# Side-chain swaps in a nanobody against a Clostridium DUF4318 protein

The target is a DUF4318 domain-containing protein from Clostridium, and the sequence used may be one domain of it.

Target sequence: MKLFRKTFVVELKDSLQYPSANTICDTILKQESNVEFISKEKPVIFKLDNVIYEVKITMARGGYELACKEIK

The binder is a nanobody, numbered sequentially along its chain, not by an antibody scheme.

Starting design: QVQLVESGGGLVQAGGSLRLSCVVSGSTISDNLMGWYRQAPGKQRELVAAILPSGNTIYVDSVKGRFTISKDNAKKTVYLQMNSLKPEDTADYFCNLIQLGGNSESVWGQGTQVTVSS

Computed backbone of the complex, before any changes:
Amino acid sequence: MKLFRKTFVVELKDSLQYPSANTICDTILKQESNVEFISKEKPVIFKLDNVIYEVKITMARGGYELACKEIK
Amino acid sequence: QVQLVESGGGLVQAGGSLRLSCVVSGSTISDNLMGWYRQAPGKQRELVAAILPSGNTIYVDSVKGRFTISKDNAKKTVYLQMNSLKPEDTADYFCNLIQLGGNSESVWGQGTQVTVSS
């Protein structure tokens, strides 16, 4: 049984630039090997471990980050 | 075996409307992720809209407010209502079924062409 993640954060290599859809997809693939993309343009949407996530771009103290939130 | 058949494409003037239908045979649609994708010449196939088993919908930003995905589980049919059409919506439109759970499988229709003239 895999742990369910309702929301999780993926860090950007260059957090000072607003990420393109390509940058988002590449970043997620580097962190998660078992990803199936449903949308590769904004909003970026992917399936991981039978959970569907939508990627939100958020501003954190150190710059932009990717907030992956479950949608159902 | 699962088959998806799209219909409703055609030629329409900018600002016009079309309604696409996708009839599914060989499976239910209630527990599956149903979607519409499109592919313009020389471009990659991209998501347009999706509807989850819950009934929740997803739209790409370029179609929000203009397109509406819906389904009728009893008729095994998925719809895409396309309003305020623009020339950039010109593409081959494909219905997609993704089985959720276990060993995910994706099934595609053969497509229906939408052409929006200026």

The target's site combines strand residues, including Ile38, Ile45, Lys47 and Ile52, with loop residues such as Glu41, Asn50, Ile71 and Lys72. At the start, the binder's Leu33, Tyr37 and Leu47 gather around target Ile38. Its CDR2 loop meets target Ile45, Ile71 and Lys72, while Leu100 in CDR3 rests on target Ile52.

Every structure and every effect on binding here comes from computation, not from experiment. Each candidate is built on the running best and compared with it. Swaps always refer to binder residues.

## Q99P

What happens when Gln99 in CDR3 becomes proline?

Prediction: The candidate ranks far higher. Gln99 only grazes target Lys47, whereas Pro99 makes a hydrogen bond to it through the backbone. Proline restricts backbone motion, so it may hold the loop in a shape that presents a carbonyl to the lysine. Q99P is carried forward.

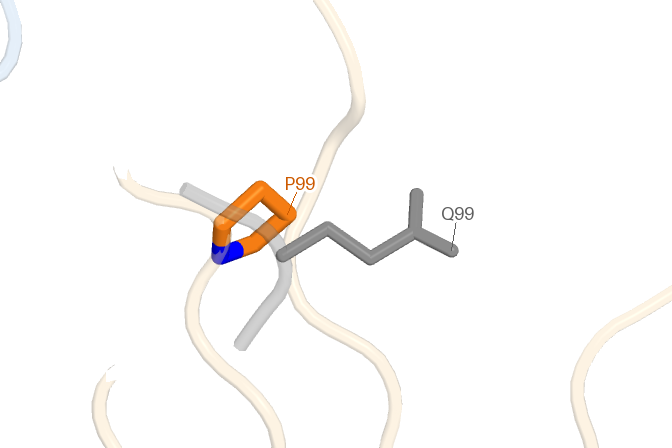
Q99P is shown with the old side chain in gray and the new in orange; target residues, blue in these close-ups, are too distant to be drawn here. Only one of the repeated predictions is pictured each time, with dashes for its possible hydrogen bonds; the description keeps to bonds found in a majority of the models.

## I98W

How does tryptophan fare in place of Ile98 in CDR3?

Prediction: The modelled interaction gets weaker. Ile98 lies against target Ile38, and tryptophan extends that contact to Glu36 and Lys47. However, the binder's Leu47 loses its hold on Ile38, which suggests that the large ring disturbs the neighboring fit.

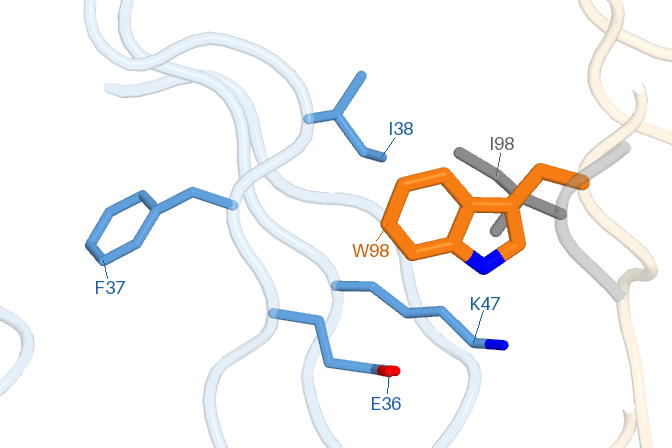
I98W is shown with target Glu36, Phe37, Ile38 and Lys47.

## L100A and S106K

What if CDR3 takes alanine at 100 and lysine at 106?

Prediction: This pair ranks lower. Alanine gives up most of leucine's packing on target Ile52, and lysine finds no stable partner where serine brushed target Glu36. Binder Val60 and Asp61 gain contacts, but Leu33 and Tyr37 let go of target Ile38, and Asn56 loses its hydrogen bond to target Lys72. Neither swap can be blamed alone.

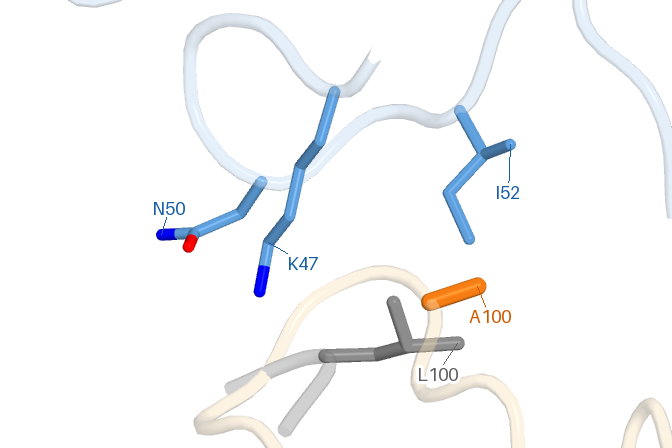
L100A is shown with target Lys47, Asn50 and Ile52.

## S54G and I98Y

What comes of glycine at 54 in CDR2 together with tyrosine at 98?

Prediction: Binding is predicted to be much weaker. Tyr98 keeps contact with target Ile38, reaches Lys47 and hydrogen-bonds to Glu36. Glycine, lacking serine's hydroxyl, loses the hydrogen bond to the backbone of target Lys72, although binder Asn56 now leans on that residue. Either swap, or both, could account for the drop.

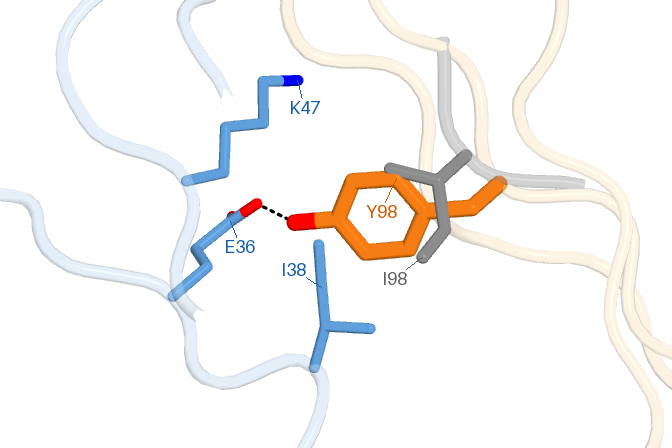
I98Y is shown with target Glu36, Ile38 and Lys47.

## G102W

What does tryptophan do in place of Gly102 in CDR3?

Prediction: It lowers the ranking. Both residues merely skim target Asn50, so the contacts do not explain the result. The loop may need glycine's flexibility.

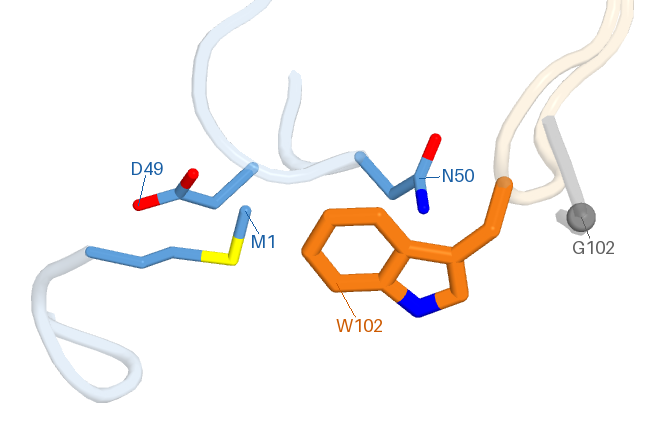
G102W is shown with target Met1, Asp49 and Asn50.

## L52F and N56D

How does CDR2 respond to phenylalanine at 52 and aspartate at 56?

Prediction: The candidate ranks far lower. In the running best, Leu52 sits against target Ile71 and Lys72, and Asn56 hydrogen-bonds to the Lys72 backbone. The new complex cannot be placed reliably, so there are no trustworthy contacts to explain the loss.

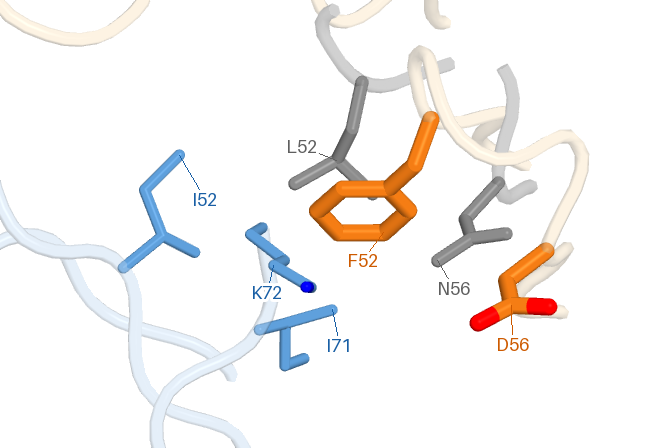
L52F and N56D are shown with target Ile52, Ile71 and Lys72.

## I58R

What follows when Ile58 in CDR2 becomes arginine?

Prediction: The design is predicted to bind more tightly. Arginine preserves isoleucine's packing on target Ile45 and Ile71 and adds a salt bridge to target Glu54. Its long stem and charged tip seem well suited to a greasy patch bordered by an acid. Although binder Leu33 loses contact with target Ile38, I58R joins Q99P in the running best.

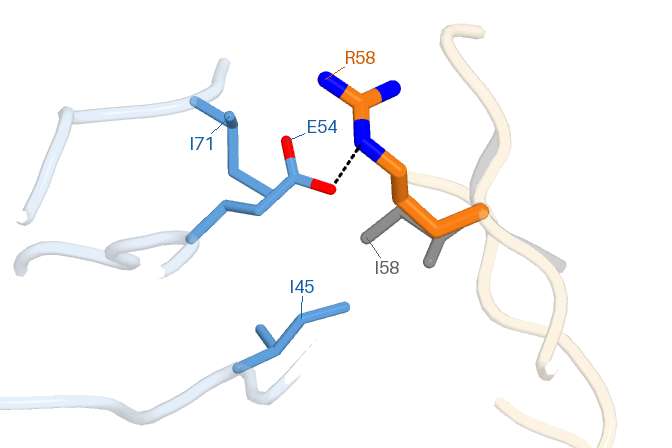
I58R is shown with target Ile45, Glu54 and Ile71.

## I98D

What is the effect of aspartate at 98?

Prediction: The modelled interaction weakens. Aspartate trades packing on target Ile38 for a salt bridge to target Lys47. Binder Leu33 and Asp61 pick up contacts, but two hydrogen bonds disappear, from binder Tyr37 to the Ile38 backbone and from binder Pro99 to Lys47. A compact hydrophobic residue seems to support this region better than a charge does.

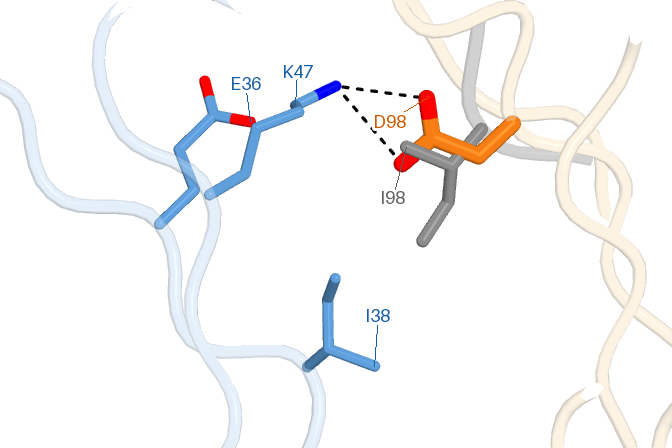
I98D is shown with target Glu36, Ile38 and Lys47.

## S54W

How does tryptophan compare with serine at 54?

Prediction: It ranks lower. The ring lies against target Lys72, but serine's hydrogen bond to that residue's backbone is gone. The packing apparently cannot replace a well-placed hydroxyl.

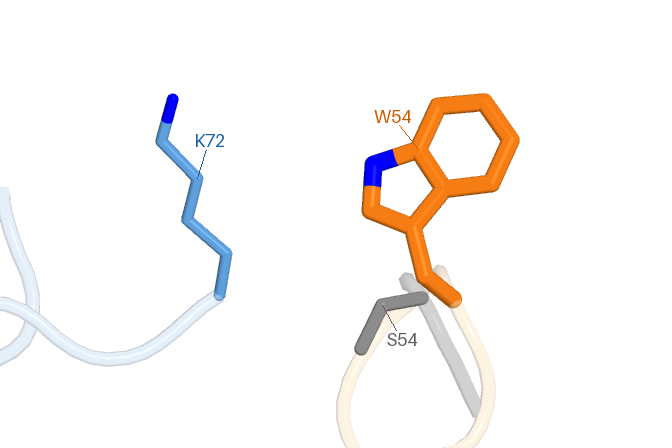
S54W is shown with target Lys72.

## P99D

What if Pro99 becomes aspartate?

Prediction: The candidate is predicted to bind far more weakly. Despite its opposite charge, aspartate hardly reaches target Lys47, and the backbone hydrogen bond is lost. Binder Tyr37 also loses its bond to target Ile38, while binder Asp61 and Ser62 gain contacts with target Lys42 and Glu41, respectively. As with glutamine, the missing ingredient may be proline's constraint on the loop.

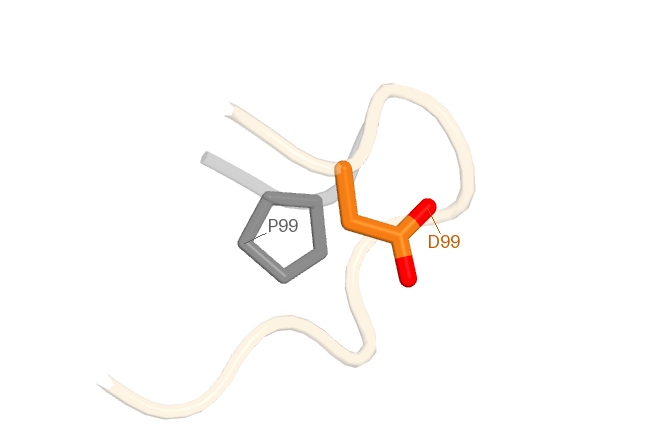
P99D is shown with no target residue near enough to be drawn.

## N56R

What does arginine do in place of Asn56?

Prediction: The modelled interaction gets weaker. Asparagine hydrogen-bonds to the backbone of target Lys72, whereas arginine makes only a glancing contact. A long, positive side chain may be a poor neighbor for this lysine.

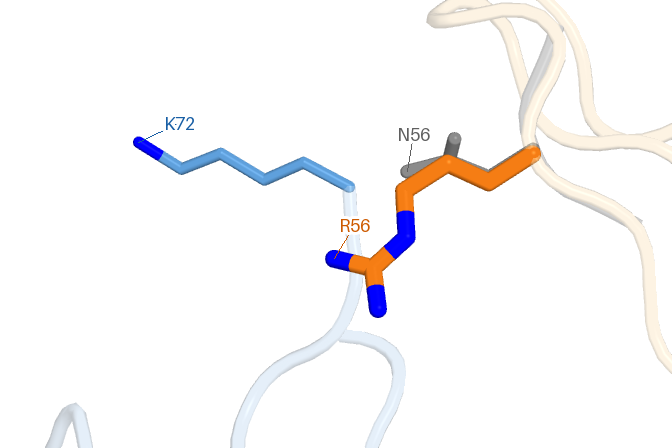
N56R is shown with target Lys72.

## L52K and I98E

How do lysine at 52 and glutamate at 98 fare together?

Prediction: The ranking falls sharply. Binder Leu52, which now contacts target Ile52, Ile71 and Lys72, and binder Ile98, which contacts target Ile38, both give way to charged residues. Burying charges against hydrophobic surfaces is plausibly costly, but no dependable arrangement of the complex emerges, and the two effects cannot be separated.

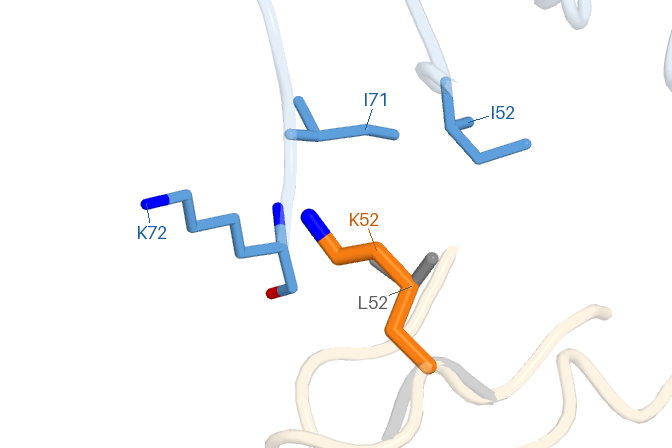
L52K is shown laid onto the earlier design's pose, with target Ile52, Ile71 and Lys72.

## S54N

What happens with asparagine at 54?

Prediction: Predicted binding is much weaker. Although polar, asparagine does not reproduce serine's hydrogen bond to the target Lys72 backbone, and binder Asn56 loses its own. Binder Pro53 and Leu100 gain contact with Lys72, while binder Leu33 and Leu47 slip off target Ile52 and Ile38, respectively. Serine's exact size and geometry appear to matter.

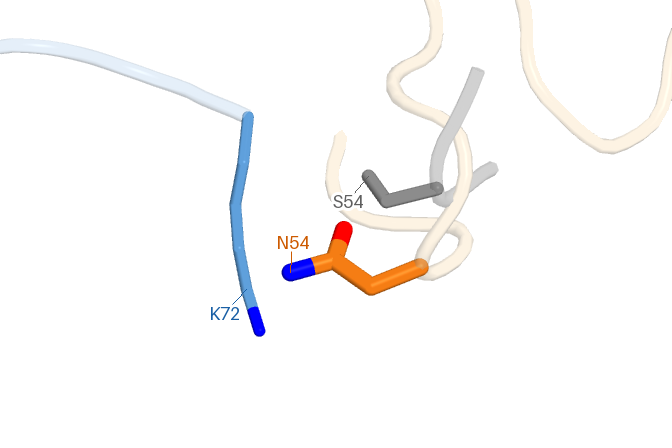
S54N is shown with target Lys72.

## L52W

What changes when Leu52 becomes tryptophan?

Prediction: The ranking is essentially unchanged. Tryptophan keeps the contacts with target Ile71 and Lys72. Neither it nor binder Leu33 retains contact with target Ile52, while binder Asp61 gains one with target Lys42. There seems to be room for a large ring but no benefit from it, and leucine stays.

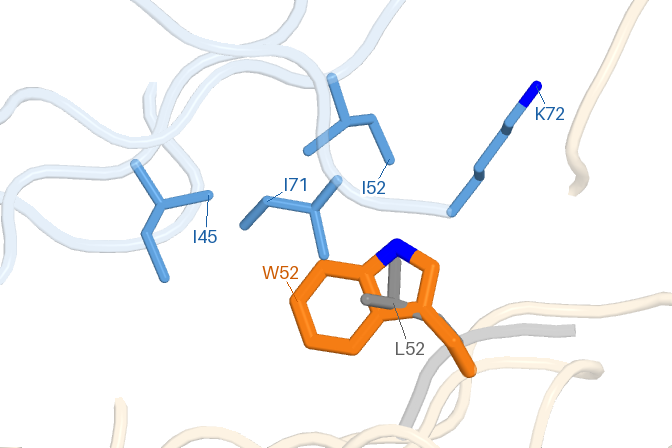
L52W is shown with target Ile45, Ile52, Ile71 and Lys72.

## L52P

And what about proline at 52?

Prediction: The modelled interaction becomes far weaker. Of leucine's three target partners, proline keeps only Ile71. Binder Asn56 and Pro99 lose their hydrogen bonds and Arg58 leaves target Ile71, against one new bond from binder Asn103 to target Asn50. Proline probably distorts CDR2 as well as covering less surface.

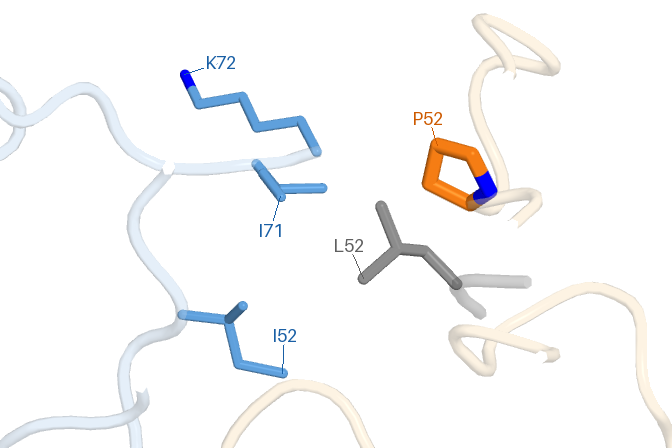
L52P is shown with target Ile52, Ile71 and Lys72.

## G101S and S106W

What results from serine at 101 and tryptophan at 106, both in CDR3?

Prediction: The pair ranks higher. Ser101, like glycine, scarcely meets target Asn50. Where Ser106 only brushed target Glu36, tryptophan hydrogen-bonds to it and lies against both Glu36 and Ile38, and binder Leu33 regains Ile38. The indole offers a hydrogen-bond donor and a broad nonpolar face, making it the likelier contributor, but neither swap is tested alone. Both are carried forward.

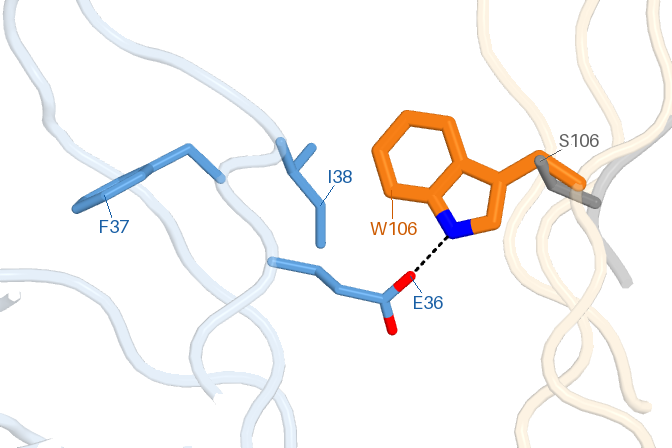
S106W is shown with target Glu36, Phe37 and Ile38.

## N56D

What does aspartate at 56 do on its own?

Prediction: Predicted binding stays about level, and asparagine is kept. The hydrogen bond to the target Lys72 backbone vanishes with no lasting contact in its place, so that bond seems dispensable. This casts suspicion on L52F, or on the combination, in the earlier pair, although the running best has changed since then.

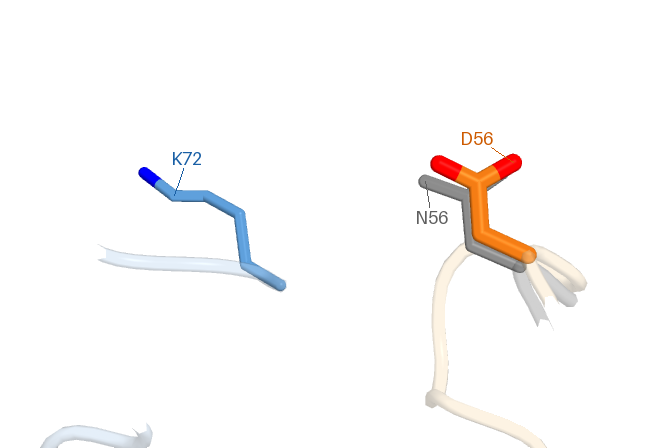
N56D is shown with target Lys72.

## The overall best design

The best design carries I58R, Q99P, G101S and S106W. It ranks far higher than the start, and its interface is predicted with confidence.

Final sequence: QVQLVESGGGLVQAGGSLRLSCVVSGSTISDNLMGWYRQAPGKQRELVAAILPSGNTRYVDSVKGRFTISKDNAKKTVYLQMNSLKPEDTADYFCNLIPLSGNSEWVWGQGTQVTVSS

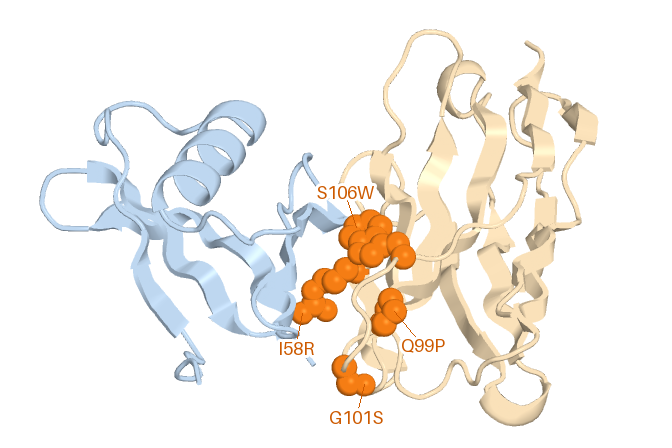
The final complex is shown with the target in pale blue, the binder in pale orange and the side chains that differ from the start as orange spheres.

## What does this target want from a binder?

The predictions favor hydrophobic cover for target Ile38, supplied by binder Leu33, Leu47, Ile98 and Trp106, with binder Tyr37 hydrogen-bonding to its backbone. Position 98 does best with compact isoleucine, as every aromatic or acidic replacement tried belongs to a lower-ranking candidate. Elsewhere in CDR3, they favor proline at 99 for the backbone bond to target Lys47, and glycine over tryptophan at 102. Leucine at 100 against target Ile52 and tryptophan at 106 beside target Glu36 also look useful, though that evidence comes from paired swaps.

In CDR2, the predictions favor arginine at 58, covering target Ile45 and Ile71 while pairing with Glu54, and serine at 54, bonded to the target Lys72 backbone. Position 52 accepts leucine or tryptophan but not proline, and phenylalanine and lysine there remain suspect. Position 56 accepts asparagine or aspartate, while arginine is best avoided.

More broadly, the predictions favor new contacts that preserve a position's existing role, and disfavor bulk or charge gained at the expense of established packing and hydrogen bonds.